# Point mutants of a minibinder against a Streptomyces DUF4760 protein

The binder covers a largely helical surface of a DUF4760 domain-containing protein from Streptomyces. This surface combines hydrophobic side chains, including valine, methionine and tryptophan, with polar groups, acidic residues and arginines. The binder is a helical miniprotein of 89 residues that meets it with helices 1, 2 and 4.

Target sequence: MSAGPGVLETMLIALATSLVTTVGTGWLVMPRLEARKRRIMEMHQARDQFLAMMLRVLSACARLRNVEAPDSNDSGWTPVMRERVGVERARWVKQLDEATEWMVDNMEMYGVTWPSNLLRGLIGNYVTTARWVMVSERQDDRKAELLVELTTPVWQVFGSRGWQRGPLRMARAQRRLEASIEEISTEVDRQNDASAAVA

Starting binder sequence: SAEAIDQLTGIGSFLLLAAALVMPPREGLMIGRRLRKATREEDLEVFEQVIREVRRAVEEKLAADPNDPRARKARAFLEEGVERFEAFQ

This is the structural model for those sequences.
């Protein structure tokens, strides 16, 4: 230390003050309290984002259901109206693609914040099945039907307040989701058997 | 037993989360089916098979891009699942 006594004393006081402030303001307490508060806020944010994505899925599916594909019901449509409807339906399919992709890509944010093995399992099975439905070679109307069937029970678990998450509601939602996944998996098996027979 | 089923459900949840990040969606769906069946049957051999498959997928992704954020997240989930599986045994 080559600085003068006043500068050295000031620096030592500043260092000591910083150490005392860090320790005295709770290096052992304040960081733990702030970390806990931050984790709670991050949990709420992640859960809200997941809920928003499920709502986007349900909303896009509802729009696809209410606005028929022009190719399947071509009564009374002009060429311009057919094109406009096709553009809007493609936009809603893109919303489904983006939402299901987001749910897979961000599972570490909302998937691990839940305290129970059952909830994590439910989320994992839902998002993997929903993503598979979305990227499968199904008609868009069929994808929308399956996504509503998958998302509804999960929404009932995660969109409700804590008091609605009783063991019976959870078990019912899990049973509905498992049944939907088995139905979809059976379709996969049938498609594989048909492809193998043609090959 | 109920406790074993709960622990295997927890192990499976982390393995499935990892699979979803690094495997094609169809493979993730099939991993989920295998883990659900193995949990009900308490079939630890299936869990070992799934761990090997997911680890291979994670390592392949990291070999192609060591900084791949999805693969690094999947590795973390896989490690948690493996740690819990080893403790269960």
């Amino acid at each position: 230390m080559s600085a003068g006594p006043g500068v050295l004393e000031t620096m030592l006081i500043a260092l000591a003050t910083s150490l005392v402030t860090t320790v005295g303001t709770g290096w052992l307490v304040m960081p733990r309290l702030e970390a806990r508060k931050r984790r709670i806020m991050e949990m709420h944010q992640a859960r809200d984002q997941f809920l928003a994505m499920m709502l986007r899925v349900l909303s896009a599916c509802a729009r696809l259901r209410n606005v028929e594909a022009p190719d399947s019901n071509d009564s009374g449509w002009t060429p311009v109206m057919r094109e406009r409807v096709g553009v809007e339906r493609a936009r809603w399919v893109k919303q489904l693609d983006e939402a299901t992709e987001w749910m897979v890509d961000n599972m570490e944010m909302y998937g691990v914040t839940w305290p129970s093995n059952l909830l994590r399992g439910l989320i994992g099975n839902y998002v993997t099945t929903a993503r598979w439905v979305m990227v499968s070679e199904r008609q868009d109307d069929r994808k929308a039907e399956l996504l509503v069937e998958l998302t509804t029970p999960v929404w009932q678990v995660f969109g409700s307040r804590g008091w609605q998450r009783g063991p019976l509601r959870m078990a019912r939602a899990q049973r509905r989701l498992e049944a939907s996944i088995e139905e979809i998996s059976t379709e996969v098996d049938r498609q594989n058997d048909a492809s193998a027979a043609v090959a | 037993s109920a406790e074993a089923i709960d622990q295997l459900t927890g192990i499976g949840s982390f393995l499935l989360l990892a699979a979803a990040l690094v495997m094609p969606p169809r493979e993730g769906l099939m991993i989920g089916r295998r883990l659900r069946k193995a949990t009900r049957e308490e079939d630890l051999e299936v869990f070992e098979q799934v761990i090997r498959e997911v680890r291979r997928a994670v390592e392949e992704k990291l070999a192609a891009d060591p900084n791949d954020p999805r693969a690094r997240k999947a590795r973390a989930f896989l490690e948690e699942g493996v740690e819990r599986f080893e403790a269960f045994q």

Every gain, loss and neutral effect described here, like every structure, is computed rather than measured. Each mutant is made from, and compared with, the current lead, which at first is the starting design.

## 1. R26W

R26W greatly reduces predicted binding. In the starting design, Arg26 on binder helix 2 lies against target Val188 and Asn192 and hydrogen-bonds to the latter. The mutant cannot be placed on the target reliably, so its contacts are unknown. A rigid aromatic ring may be a poor substitute for a charged side chain here.

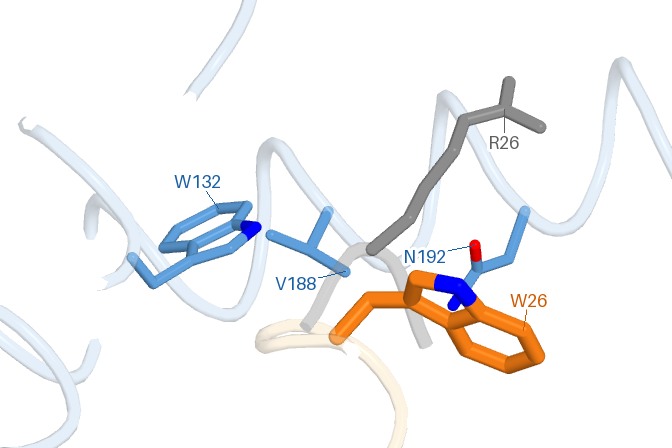
Close-up of R26W, with the old side chain in gray, the new one in orange, and target Trp132, Val188 and Asn192 in blue. These views use one predicted model apiece and draw its polar contacts as dashes; the discussion ignores those that don't recur across predictions.

## 2. R26D

With R26D, predicted binding is essentially unchanged. The shorter aspartate gives up target Val188 and Asn192 and rests against Trp132 instead. Neither the positive charge nor the hydrogen bond to Asn192 therefore appears essential. The starting design remains the current lead.

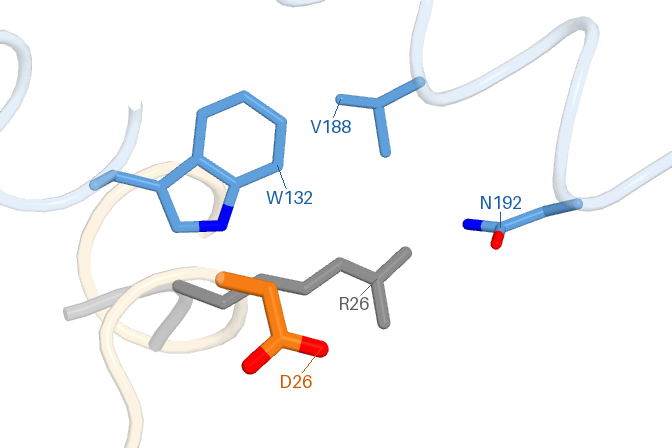
The R26D mutation, shown with target Trp132, Val188 and Asn192.

## 3. D6T

D6T is expected to reduce affinity sharply. Asp6, on binder helix 1, makes two hydrogen bonds with target Asn117, one involving backbone, whereas threonine only grazes that residue. Its hydroxyl apparently cannot replace the carboxylate as a partner for the asparagine.

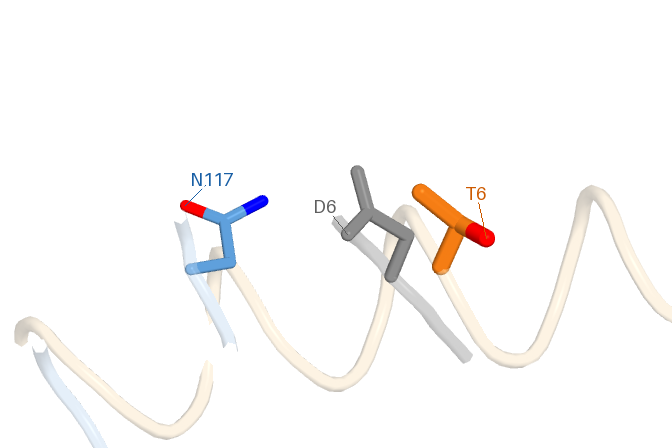
Binder position 6 in D6T, with target Asn117.

## 4. P25Y

Predicted binding is much reduced by P25Y. Pro25 on binder helix 2 fits its compact ring against target Trp132 and Val135. No dependable binding mode emerges with tyrosine, so crowding by the larger ring is plausible but remains an inference.

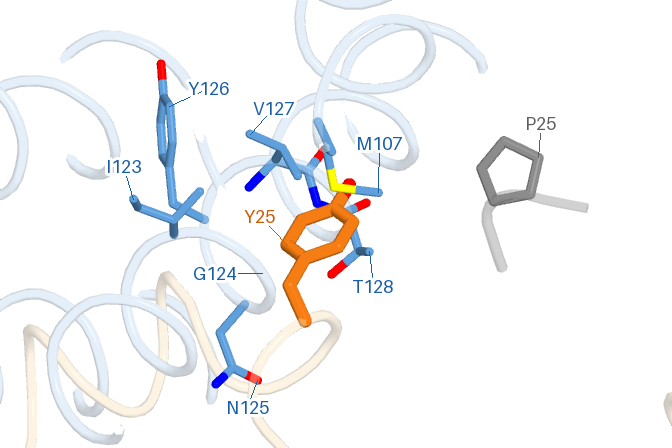
The P25Y mutant superposed on the earlier design's pose, with target Met107 and Ile123 through Thr128.

## 5. T9Y

T9Y leaves predicted binding about the same. Thr9 on binder helix 1 makes only marginal contact with target Asn117, while tyrosine reaches Leu118, Gly121 and Gln174. Covering this extra surface brings no evident benefit, and the mutation is not kept.

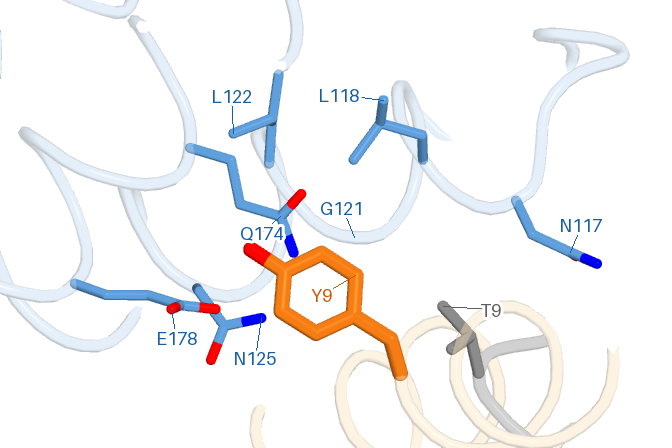
The T9Y site, with target residues including Asn117, Leu118, Gly121 and Gln174.

## 6. A20V

A20V is expected to enhance affinity greatly. Ala20 on binder helix 1 touches target Thr128; valine keeps that contact and adds Val104, Arg131 and Trp132. Its two extra methyl groups probably fill space that alanine leaves empty.

Nearby, binder Ala19 meets target Trp132, binder Met23 gains a backbone hydrogen bond to the same tryptophan, and binder Pro25 reaches target Ser136. Binder Ser13 loses contact with target Arg120, and binder Arg33 its salt bridge to target Asp189. This mutant becomes the current lead.

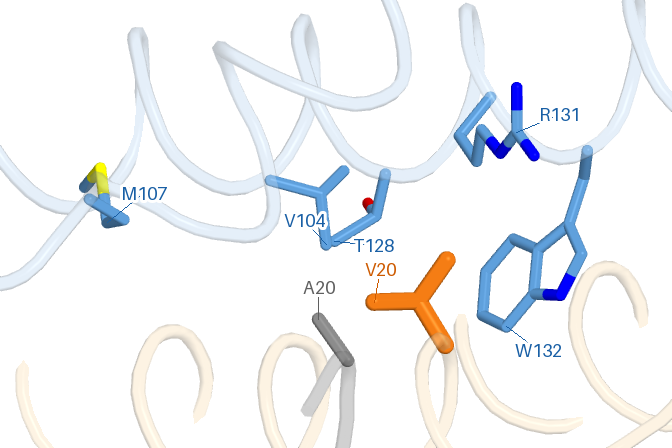
A20V among target Val104, Met107, Thr128, Arg131 and Trp132.

## 7. L17Y

Adding L17Y improves predicted binding. Leu17 on binder helix 1 contacts target Met107 and Thr128. Tyrosine keeps Met107, trades Thr128 for Gly111, Val112, Ile123 and Gly124, and hydrogen-bonds to the backbone of Gly111 and Arg120. A polar side chain may suit these accessible backbone groups better than leucine does.

Binder Thr9, Ser13 and Leu16 pick up contacts with target Asn117, Arg120 and Gly124, respectively, while helix 1 loses some packing against target Arg131 and Trp132. The current lead is now A20V+L17Y.

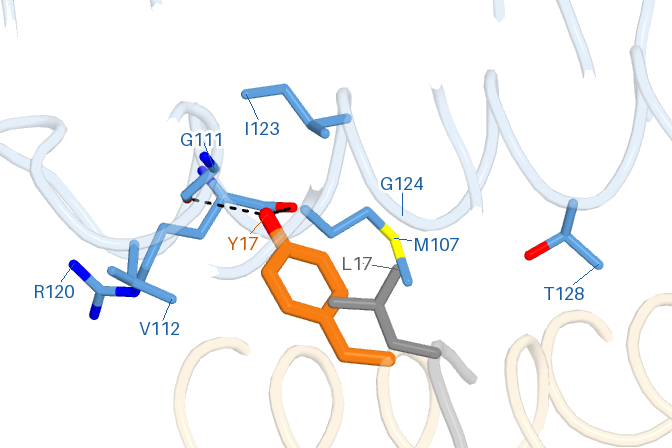
L17Y with target Met107, Gly111, Val112, Arg120, Ile123, Gly124 and Thr128.

## 8. R70L

R70L is expected to reduce affinity. Arg70 on binder helix 4 forms salt bridges with target Glu101 and Asp105; uncharged leucine merely brushes Asp105. Binder Lys73 also loses its hydrogen bond to the Asp105 backbone, and binder Leu16 and Leu21 lose target Thr128 and Val104, respectively. The acidic patch seems to favor a positive partner.

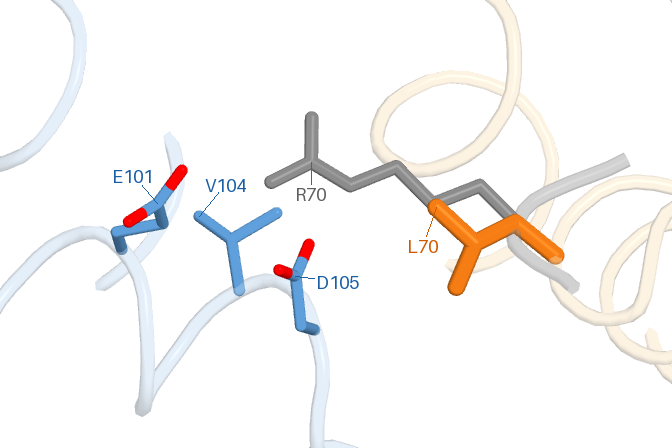
R70L shown with target Glu101, Val104 and Asp105.

## 9. G28Y

For G28Y, predicted binding is strongly reduced. Gly28 on binder helix 2 scarcely meets target Thr128. Tyrosine does pack there, but binder Leu21, Pro25 and Arg26 lose their respective contacts with target Val104, Arg131 and Val188. The ring may act as a wedge that displaces its neighbors.

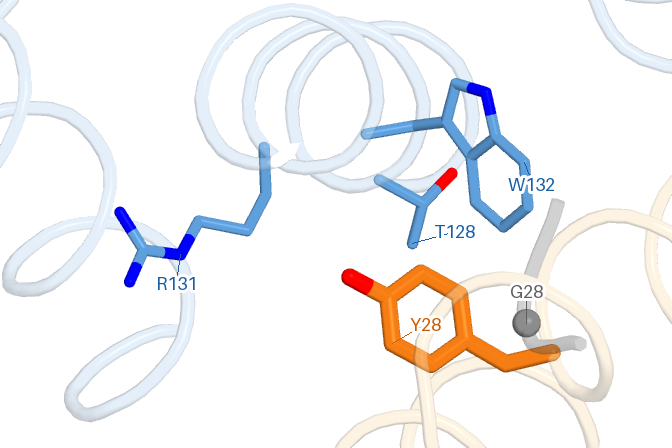
Close-up of G28Y with target Thr128, Arg131 and Trp132.

## 10. Q7E

Q7E has no appreciable effect on predicted binding and is not carried forward. Glutamine and glutamate at this helix 1 position both only skim target Asn117, consistent with a peripheral site that tolerates a negative charge. Binder Arg26 loses contact with target Val188 at no apparent cost.

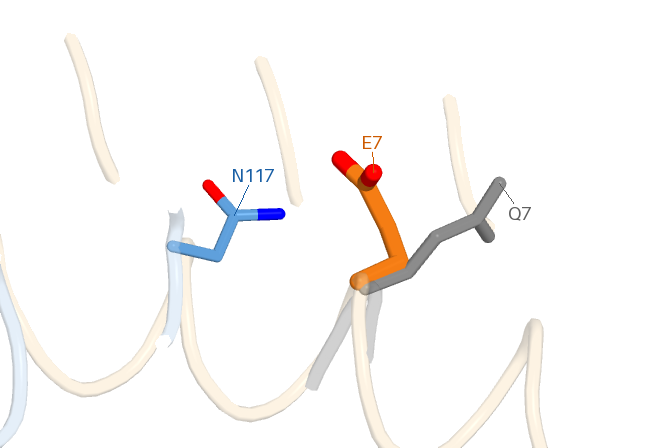
The Q7E site and target Asn117.

## 11. Y17N

Predicted binding is about the same with Y17N. Asparagine retains only the contact with target Met107, losing the tyrosine's wider packing and both hydrogen bonds to the target backbone. The contacts do not explain this tolerance, which cautions against crediting those bonds for the earlier gain. Tyr17 stays in the current lead.

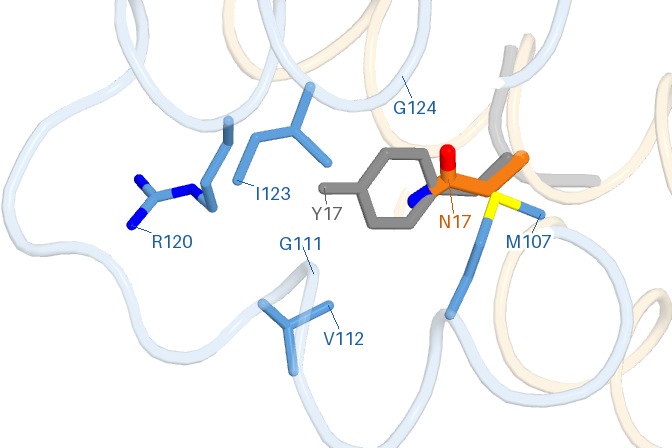
Y17N with target Met107, Gly111, Val112, Arg120, Ile123 and Gly124.

## 12. Y17G

Y17G is expected to reduce affinity substantially. Of the tyrosine's contacts, only a faint touch on target Met107 remains. Binder Arg26 also loses target Val188, and binder Arg70 its salt bridge to target Glu101. Given the asparagine result, position 17 seems to need at least enough side chain to engage Met107.

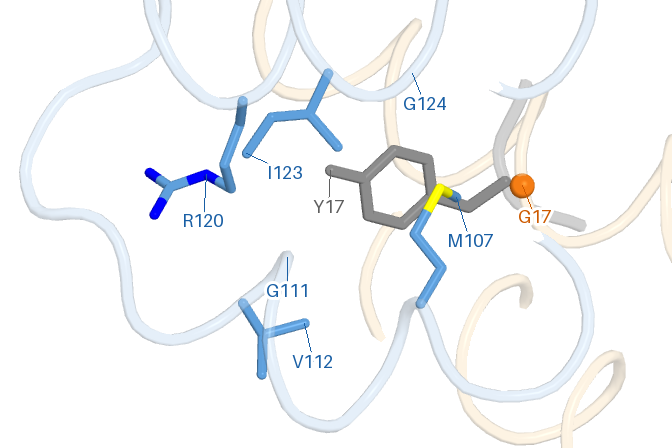
Y17G with target residues including Met107, Gly111 and Arg120.

## 13. R26L

R26L brings a large reduction in predicted binding. In the current lead, Arg26 lies against target Trp132 and Val188 and hydrogen-bonds to Asn192. Leucine holds no consistent target contact, and the binder docks differently. Since aspartate is tolerated in the starting design and tryptophan is not, polarity may matter more here than the sign of the charge.

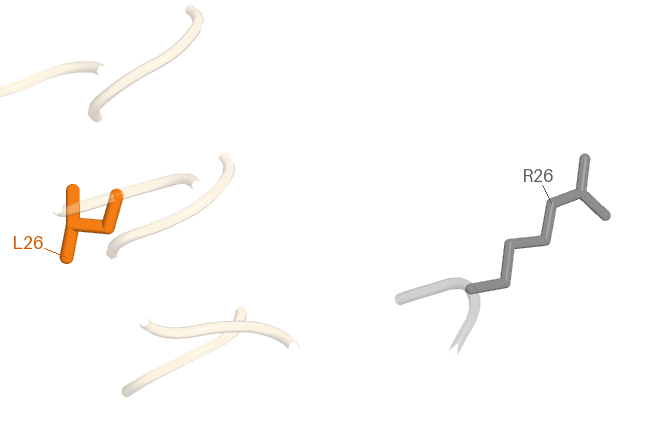
R26L with the old binder superposed on the new pose, where no target residue is near enough to draw.

## 14. P25L

P25L severely reduces predicted binding. Pro25 contacts target Arg131, Trp132 and Val135, of which leucine keeps only Arg131. Binder Leu21, Arg26 and Arg70 also part from target Val104, Val188 and Glu101, respectively. As with tyrosine, added bulk probably disturbs the seating of the binder.

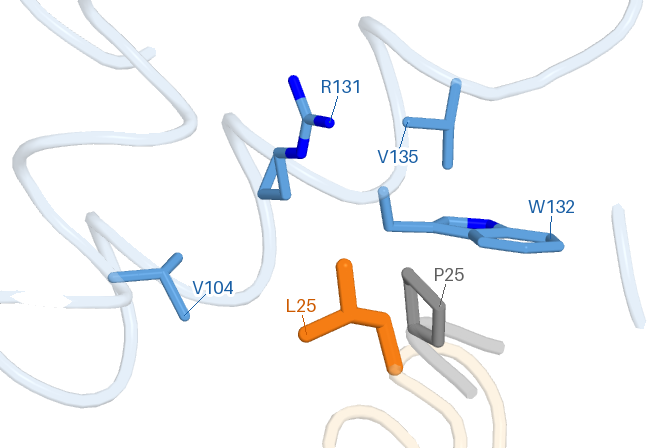
P25L alongside target Val104, Arg131, Trp132 and Val135.

## 15. P25A

P25A is roughly neutral for predicted binding. Alanine keeps target Trp132 and exchanges Arg131 and Val135 for Ser136. Binder helix 1 gains contacts with target Arg131 and Trp132 while losing others with Asn117, Gly124 and Thr128. Small size, more than the proline ring itself, appears to matter. The current lead retains Pro25.

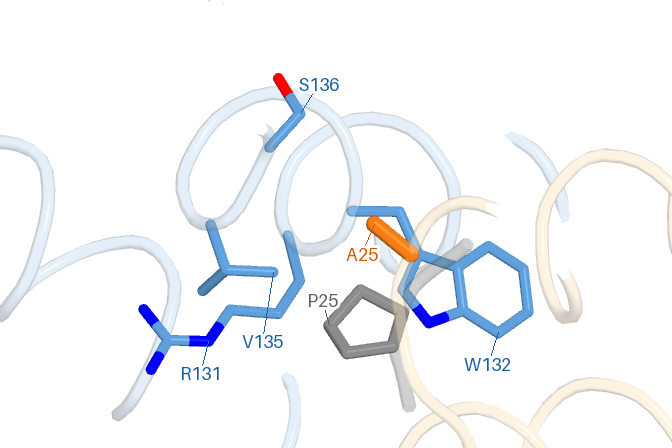
P25A alongside target Arg131, Trp132, Val135 and Ser136.

## 16. R70I

With R70I, predicted binding is reduced. Isoleucine forfeits the salt bridges to target Glu101 and Asp105 and finds no stable contact in their place. Binder Leu16, Leu21 and Lys73 lose the same interactions as in R70L, supporting the inference that charge pairing helps position the wider interface.

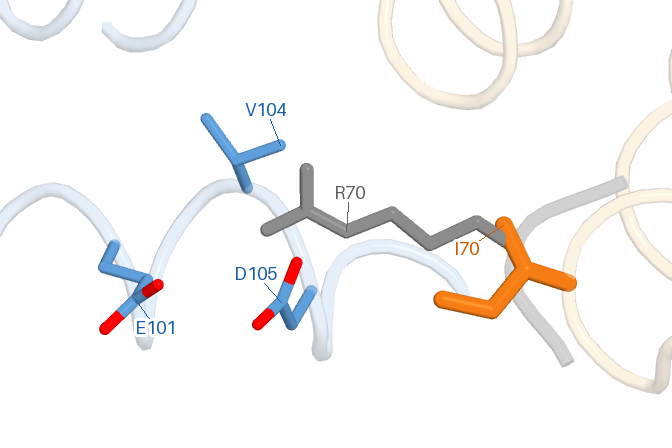
The R70I site with target Glu101, Val104 and Asp105.

## 17. G28A

G28A leaves predicted binding effectively unchanged and is not adopted. Alanine, like glycine, hardly touches target Thr128. There seems to be room for a methyl group at this position, though not for a tyrosine ring.

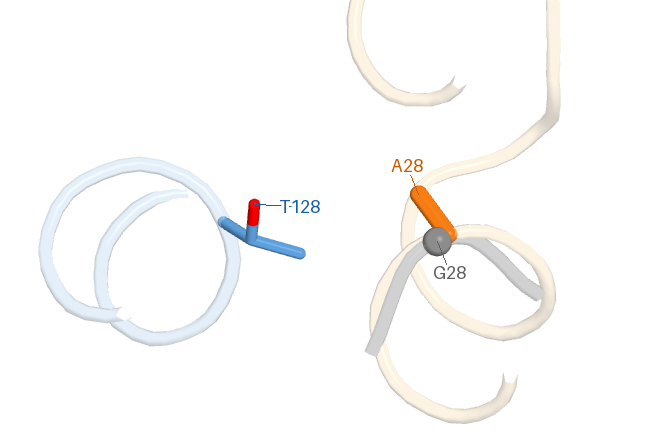
Close-up of G28A with target Thr128.

## 18. D6R

D6R is expected to reduce affinity. Arginine loses both of the aspartate's hydrogen bonds to target Asn117 and keeps only a glancing contact. Elsewhere, binder Ser13 and Pro25 gain hydrogen bonds to target Arg120 and Thr128, and binder Tyr17 shifts packing from target Val112 to Arg120. Binder Leu16 and Phe77 lose target Thr128 and Met107. As with threonine, the lost Asn117 bonds are the likely cause.

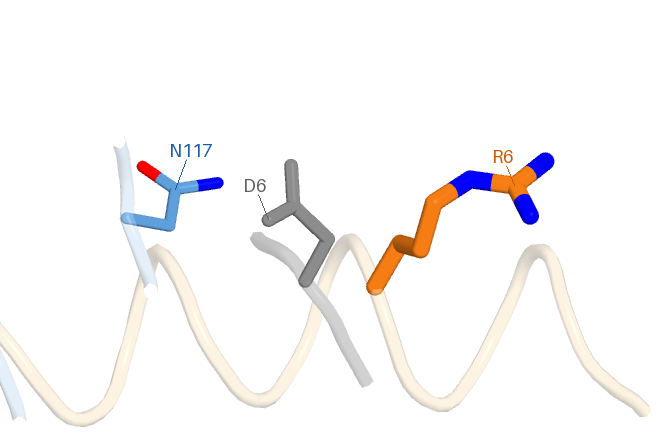
Binder position 6 in D6R, with target Asn117.

## What the predictions favor

The best design overall is A20V+L17Y, with a confidently modelled interface and greatly improved predicted binding relative to the start.

Final binder sequence: SAEAIDQLTGIGSFLLYAAVLVMPPREGLMIGRRLRKATREEDLEVFEQVIREVRRAVEEKLAADPNDPRARKARAFLEEGVERFEAFQ

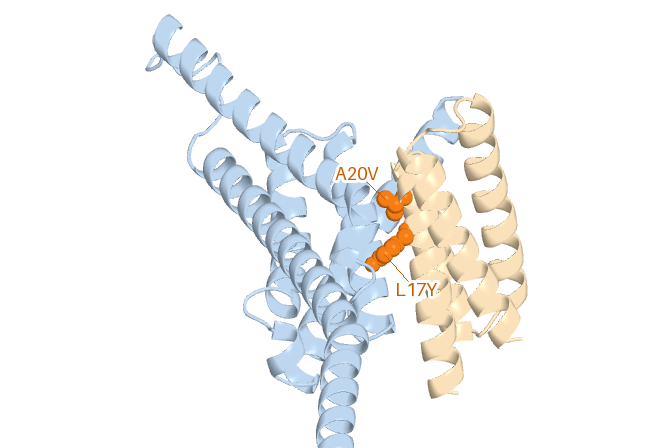
The whole final complex, with the target in pale blue, the binder in pale orange and the A20V+L17Y side chains as orange spheres.

On binder helix 1, the predictions favor valine over alanine at position 20, facing target Val104, Met107 and Thr128. Position 17 does best with a polar side chain that reaches target Met107: tyrosine outranks leucine, asparagine is comparable to tyrosine, and glycine is far poorer. Aspartate is preferred at position 6, where it hydrogen-bonds to target Asn117, while the mutations at positions 7 and 9 make little difference.

On helix 2, they favor compact residues: proline or alanine at position 25, against target Trp132, and glycine or alanine at position 28. Position 26 accepts arginine or, at least in the starting design, aspartate. On helix 4, they favor a positive Arg70 opposite target Glu101 and Asp105.

Predicted binding is best preserved by avoiding bulk at binder positions 25 and 28, hydrophobic replacements at 26 and 70, removal of the side chain at 17, and loss of the hydrogen bonds at 6.